Design review of an antibody Fv against cysteine methyltransferase

The target is cysteine methyltransferase, possibly a single domain of it: MDQLYFERSKRQLLRDALRPNEQRDLAFRRMILSIPSGKVSTYGAVAAAAGYPRYHRAVARLLRTDPADSLPWQRVLGAGGEIKLRGAAAKEQRARLKLEGVAFISGRVDMNQFEHILAPWQVYRTE

The starting Fv, with each chain numbered sequentially: VH: EVKLEESGGGLVQPGRSMKLSCVASGFNINDNIGNWVRQSPEKGLEWIAQIDNFDLDTETYYSDSVKGRFTISRDDSKSSVYLQMKNLRSEDMGIYYCTWDNGNLLNWGQGTSVTVSS VL: DVVMTQTPLSLPVSLGDQASISCRSSQSLRANEYMNMLHWYLQKPGQSPKLLIHRASNLASGVPDRFSGSGSGTDFTLKISRVEAEDLGVYFCSQDYKSPLTFGGGTKLELK

All structures and effects on binding are computed estimates that have not been tested experimentally.

The first step, heavy-chain Asn35Tyr + Leu56Tyr + Asn102Arg, ranks far lower than the starting design. Originally, Asn35 grazes target Arg54, Leu56 rests against target Arg64, and Asn102 against target Pro20. The variant cannot be placed reliably, so its contacts are unknown. Extra bulk or a positive charge near an arginine-rich surface could be responsible, and the starting design remains the current lead.

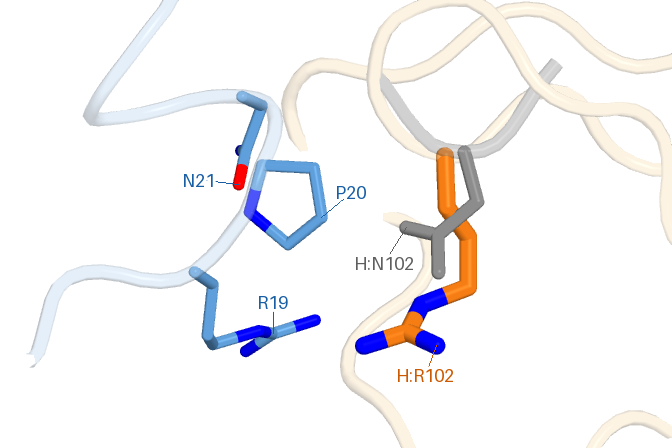
Heavy-chain Asn102Arg near target Arg19, Pro20 and Asn21, with the old side chain gray, the new one orange and the target's residues blue. Dashes in these pictures mark polar contacts in a single prediction; only those that persist from model to model count as bonds in the text.

Heavy-chain Asp31Lys + Asp57Arg, together with light-chain Arg55Asp + Asp96Glu, ranks far worse. In the current lead, heavy-chain Asp31 forms a salt bridge with target Arg61, and Asp57 has a backbone hydrogen bond with target Arg57. Light-chain Arg55 bonds to the backbone of target Gly51, and Asp96 lies against target Arg54. No dependable pose emerges. Both heavy-chain mutations put positive charge beside arginines, making repulsion a plausible cause.

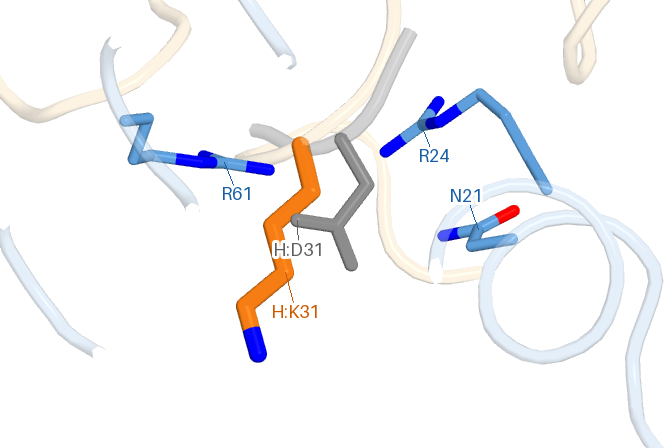
Heavy-chain Asp31Lys, laid onto the earlier pose, with target Asn21, Arg24 and Arg61.

Heavy-chain Asp31Asn + Asn102Tyr + Leu105Ile, with light-chain Ala60Phe, ranks higher and becomes the current lead. In CDR-H1, Asn31 gives up the salt bridge to target Arg61 and the contacts with target Asn21, but still touches Arg61 and keeps a backbone hydrogen bond with target Arg24. In CDR-H3, Tyr102 inherits the contact with target Pro20, and an aromatic ring may suit proline better than an amide does. The other mutated positions make no steady target contact. Heavy-chain Asp57 gains a salt bridge with target Arg57, while heavy-chain Asn30, Gln50 and Asn104 lose contacts. No single mutation can be credited.

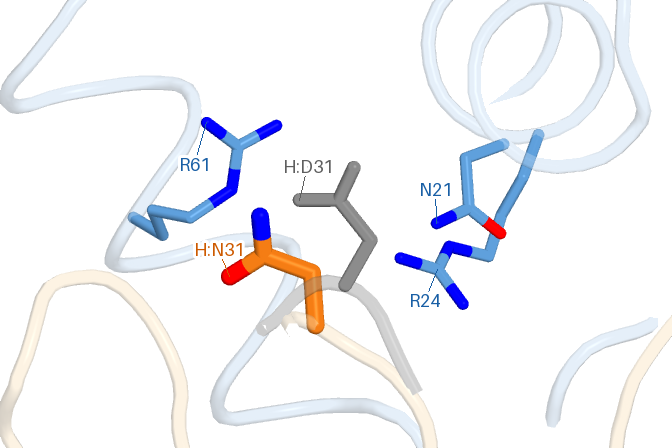
Heavy-chain Asp31Asn with target Asn21, Arg24 and Arg61.

With heavy-chain Asn32Asp + Asp52Glu, the design ranks far below the current lead. Asn32 only brushes target Asn21, Arg24 and Tyr55, whereas Asp52 in CDR-H2 forms a salt bridge with target Arg57. The variant's placement is uncertain. Glutamate preserves the charge, but its extra methylene may carry the carboxylate out of position.

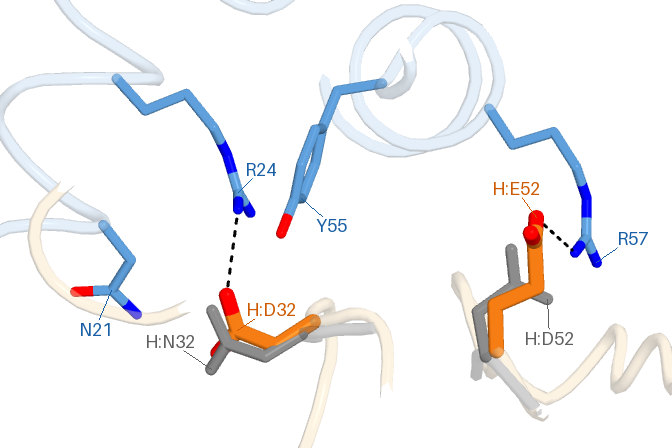
Heavy-chain Asn32Asp + Asp52Glu with target Asn21, Arg24, Tyr55 and Arg57.

The next step combines heavy-chain Asn31Trp + Thr58Glu with light-chain Leu101Asp and ranks much worse. Trp31 merely reproduces the asparagine's contacts with target Arg24 and Arg61, and Glu58 loses the threonine's faint touch on target Arg57. Light-chain Asp101 turns a marginal contact with target Arg54 into a salt bridge, and heavy-chain Asp55 gains one with target Arg64. However, heavy-chain Phe54 leaves target Arg61, Asp57 loses its salt bridge, and Asp101 loses its hydrogen bond to target Tyr55. The new ion pairs apparently do not make up for the disruption.

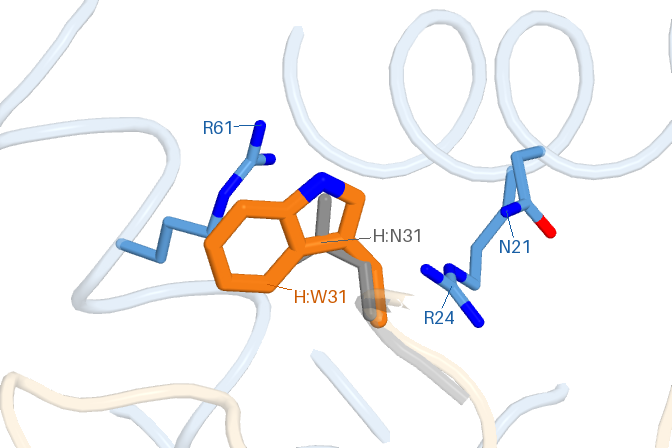
Heavy-chain Asn31Trp with target Asn21, Arg24 and Arg61.

Heavy-chain Asp52Glu, this time with light-chain Tyr97Phe + Lys98Leu, ranks far lower. In the current lead's CDR-L3, Tyr97 sits against target Pro53 and Lys98 skims target Arg54. The model finds no convincing arrangement for the variant. Glu52 is common to this step and the earlier one that lost its pose, which suggests that target Arg57 prefers aspartate here, although neither isolates the mutation.

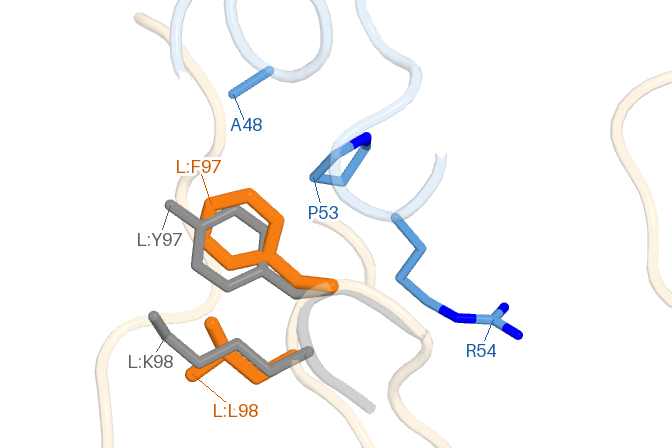
Light-chain Tyr97Phe + Lys98Leu, laid onto the earlier pose, with target Ala48, Pro53 and Arg54.

A much lower rank follows heavy-chain Asp57Phe + Asp101Leu + Tyr102Phe with light-chain Leu101His. Heavy-chain Asp57 had paired with target Arg57, and Asp101 had paired with target Arg54 while hydrogen-bonding to target Tyr55. Hydrophobic side chains cannot supply those interactions, which may be why the pose becomes unreliable. The other mutations alter the ring beside target Pro20 and a slight contact with Arg54.

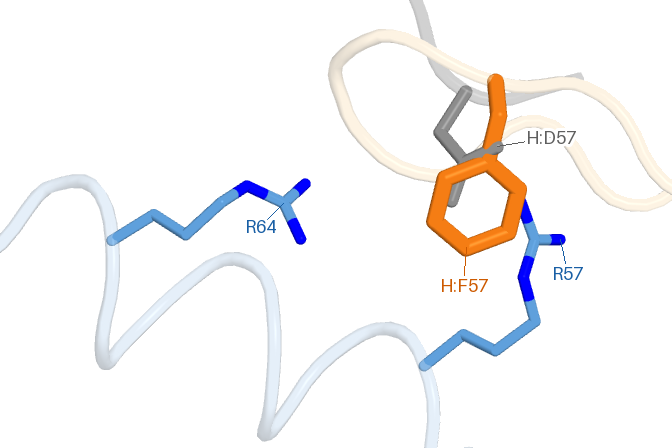
Heavy-chain Asp57Phe, laid onto the earlier pose, with target Arg57 and Arg64.

Heavy-chain Tyr102Phe plus light-chain Tyr34Leu + Arg55Asn + Ser99Tyr ranks far worse. Heavy-chain Tyr102, at target Pro20, loses its hydroxyl, and light-chain Tyr34, at target Gln122, loses its ring. Light-chain Arg55 and Ser99 had only glancing contacts with target Gly51 and Arg54, respectively. Without a trustworthy pose, the cause remains unresolved.

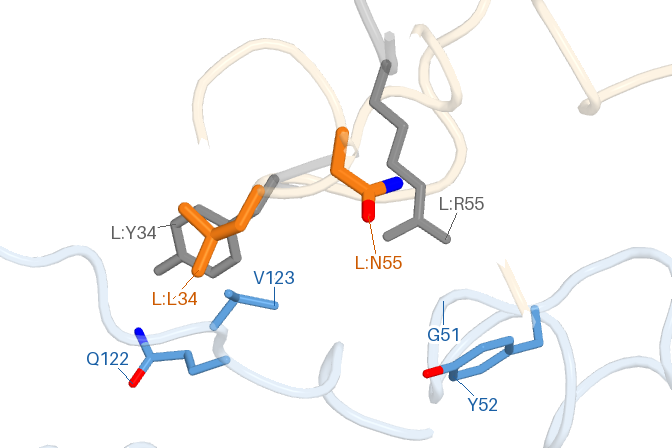
Light-chain Tyr34Leu + Arg55Asn with target Gly51, Tyr52, Gln122 and Val123.

Heavy-chain Asn32Tyr + Asp57Glu leaves the design ranked far lower. Tyr32 reaches further than the asparagine, lying against target Asn21 and bonding to its backbone. Glu57 keeps the backbone hydrogen bond with target Arg57 but not the salt bridge. The pose shifts, parting heavy-chain Asn31 and Phe54 from target Arg61 and light-chain Tyr97 from target Pro53. A local gain seems to come at a wider cost.

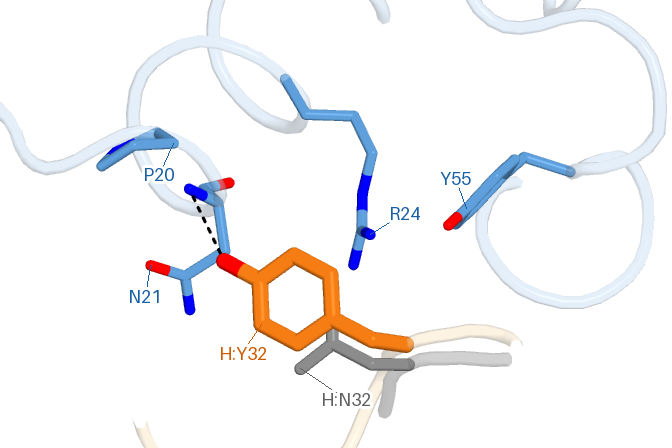
Heavy-chain Asn32Tyr with target Pro20, Asn21, Arg24 and Tyr55.

Heavy-chain Asn31Asp + Asn32Asp + Ile33Met ranks lower. Asp31 recovers its original contacts, including the salt bridge with target Arg61, and Asp32 pairs with target Arg24 and hydrogen-bonds to target Tyr55. Met33 still touches target Arg54 and Tyr55 but lacks the isoleucine's backbone bond to Tyr55. Heavy-chain Asp101 also loses its bond to that tyrosine, and Asp55 replaces Asp57 as a partner of target Arg57. The rearrangement around Tyr55 may outweigh the added charge pairing. Since this variant holds a pose with Asp32, Glu52 looks the likelier problem in their earlier combination.

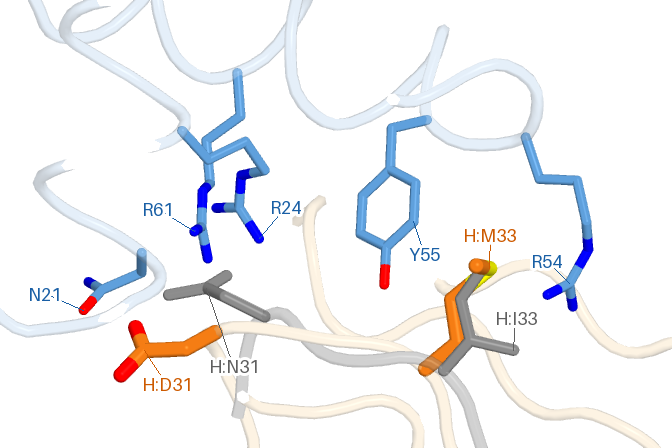
Heavy-chain Asn31Asp + Ile33Met with target Asn21, Arg24, Arg54, Tyr55 and Arg61.

In CDR-L3, light-chain Asp96Gln + Tyr97Met + Leu101Phe ranks much worse. Asp96 and Leu101 had bordered target Arg54, with Tyr97 covering target Pro53. The variant has no well-defined placement. Removing an acid near the arginine and a ring from the proline could both contribute.

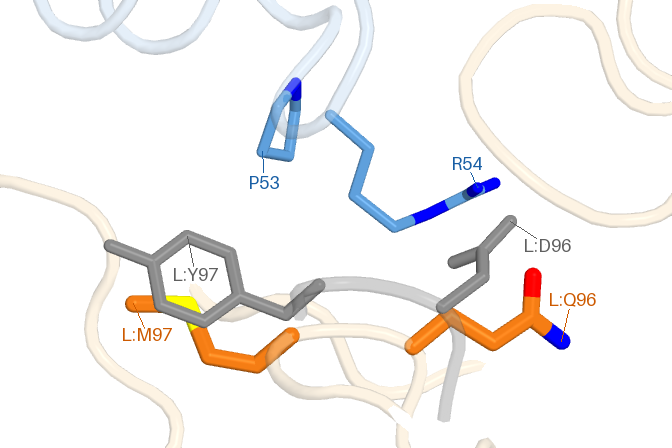
Light-chain Asp96Gln + Tyr97Met with target Pro53 and Arg54.

Heavy-chain Asn28Thr + Asn53Gly ranks better, and both mutations pass into the current lead. Neither position touches the target steadily, before or after, although heavy-chain Asn104 regains contact with target Tyr52. Direct contacts explain little here. Glycine may help CDR-H2 position the neighboring Asp52 and Phe54, but that is conjecture.

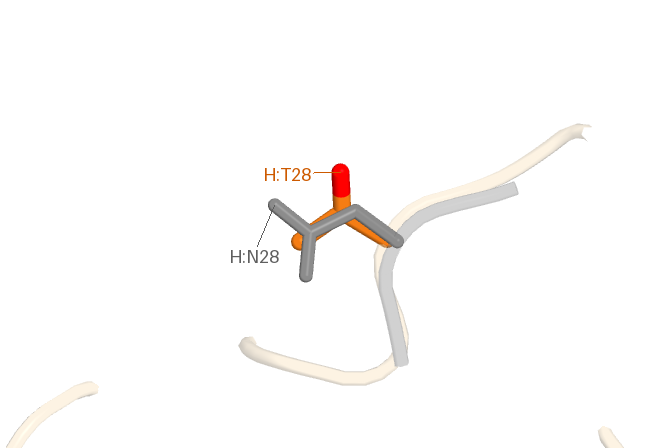
Heavy-chain Asn28Thr, with no target residue close enough to be drawn.

The step to heavy-chain Phe54Asp + Asp57Glu with light-chain Tyr97Gln ranks far lower. Phe54 had nestled among target Tyr55, Arg57, Ala58 and Arg61. Asp54 forms salt bridges with Arg61 and Arg64 but abandons the rest of that patch. Glu57 has no steady contact, while light-chain Gln97 still meets target Pro53. Arginines offer flat faces and aliphatic stems as well as charge, so this patch may suit a ring better than an acid.

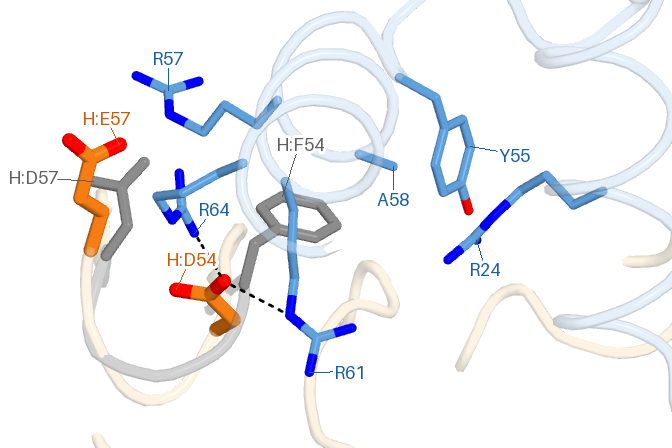
Heavy-chain Phe54Asp + Asp57Glu with target Arg24, Tyr55, Arg57, Ala58, Arg61 and Arg64.

Heavy-chain Asn32Trp + Glu59Leu + Asp101Ile, joined by light-chain Ala31Phe, ranks far worse. In the current lead, heavy-chain Asn32 hydrogen-bonds to target Asn21, Glu59 lies along target Arg57, and Asp101 engages target Arg54 and Tyr55. Light-chain Ala31 touches target Pro53. The variant's pose is too uncertain to read. As with Asp101Leu, a hydrophobic replacement for that acid is a reasonable suspect.

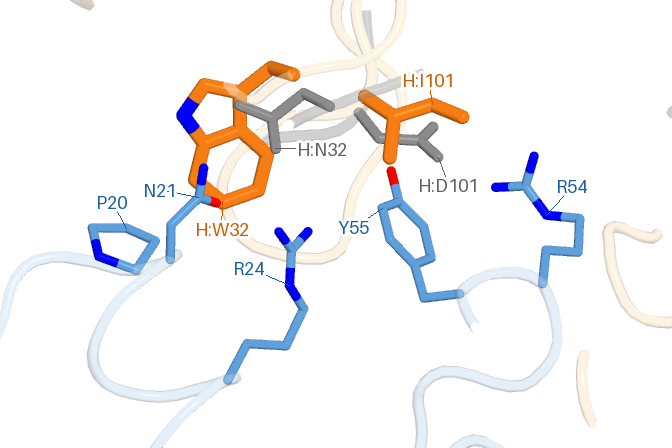
Heavy-chain Asn32Trp + Asp101Ile, laid onto the earlier pose, with target Pro20, Asn21, Arg24, Arg54 and Tyr55.

Pairing heavy-chain Asn31Gln with light-chain Met35His gives a much worse rank. Gln31 stays against target Arg61 and keeps the backbone bond with target Arg24, but loses the hydrogen bond that Asn31 makes to Arg61 in the current lead. His35 trades the methionine's contact with target Gly51 for target Trp121 and Val123, and light-chain His54 picks up target Tyr124. Light-chain Asp96 loses a backbone bond with target Arg54. Contact with the target's tail may be a poor substitute for the loop from Gly51 to Tyr55.

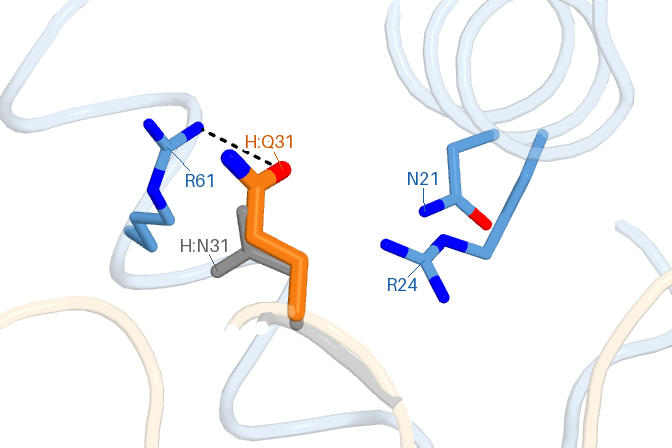
Heavy-chain Asn31Gln with target Asn21, Arg24 and Arg61.

Heavy-chain Asn30Lys + Asn32Trp + Asn104Pro ranks higher and becomes the current lead. Position 30 goes from brushing target Asn21 to making a backbone hydrogen bond with it. Trp32 preserves a hydrogen bond to Asn21 and spreads across target Pro20, Asn21, Arg24, Tyr52 and Tyr55. Pro104 gives up the asparagine's bond to Tyr52 and scarcely reaches it. Heavy-chain Asn31 loses its hydrogen bond to target Arg61, while light-chain Asp96 settles against target Arg54. The broad indole contact is a plausible source of the gain, though it is not isolated. Trp32 is evidently tolerated here, so its earlier poor showing probably depends on the accompanying mutations.

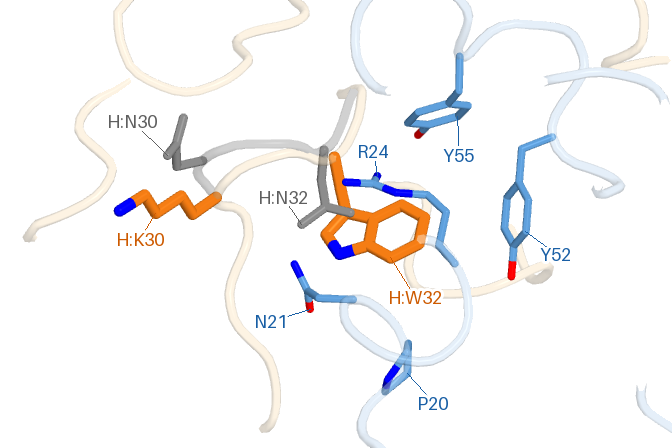
Heavy-chain Asn30Lys + Asn32Trp with target Pro20, Asn21, Arg24, Tyr52 and Tyr55.

This design is the best overall, ranking far above the start with a confidently predicted interface. It carries heavy-chain Asn28Thr + Asn30Lys + Asp31Asn + Asn32Trp + Asn53Gly + Asn102Tyr + Asn104Pro + Leu105Ile and light-chain Ala60Phe.

Its sequence is: VH: EVKLEESGGGLVQPGRSMKLSCVASGFTIKNWIGNWVRQSPEKGLEWIAQIDGFDLDTETYYSDSVKGRFTISRDDSKSSVYLQMKNLRSEDMGIYYCTWDYGPILNWGQGTSVTVSS VL: DVVMTQTPLSLPVSLGDQASISCRSSQSLRANEYMNMLHWYLQKPGQSPKLLIHRASNLFSGVPDRFSGSGSGTDFTLKISRVEAEDLGVYFCSQDYKSPLTFGGGTKLELK

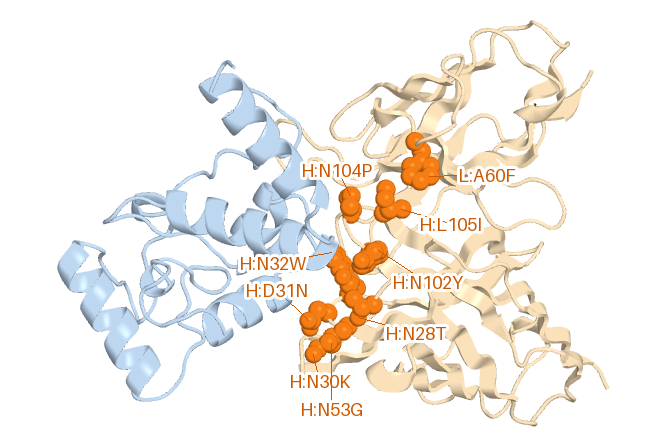
The whole final complex, with the target pale blue, the binder pale orange and side chains that differ from the start as orange spheres.

The predictions favor short acids at specific places, combined with broad aromatic contacts. Heavy-chain Asp101 and light-chain Asp96 pair with target Arg54, heavy-chain Asp52 and Asp57 engage target Arg57, and heavy-chain Asp55 pairs with target Arg61. Among the heavy-chain rings, Trp32 spans the surface from target Pro20 to Tyr55, Phe54 covers the patch around target Ala58, and Tyr102 meets target Pro20. Asparagine at heavy-chain position 31 and isoleucine at 33 accompany the best results. Light-chain Tyr97, Met35 and Met37 supply nonpolar contact with target Gly51 and Pro53, while light-chain Asn32 bonds to the backbone of target Ala48 and Ala49, and Tyr34 rests on target Pro120 and Gln122.

The predictions disfavor variants that lengthen heavy-chain Asp52 or Asp57 to glutamate, make heavy-chain Asp101 hydrophobic, put positive charge at heavy-chain positions 31, 57 or 102, or replace heavy-chain Phe54 or light-chain Tyr97. Additional salt bridges do not reliably raise the rank when existing contacts are displaced. Because every step combines mutations, these preferences for individual positions remain inferences.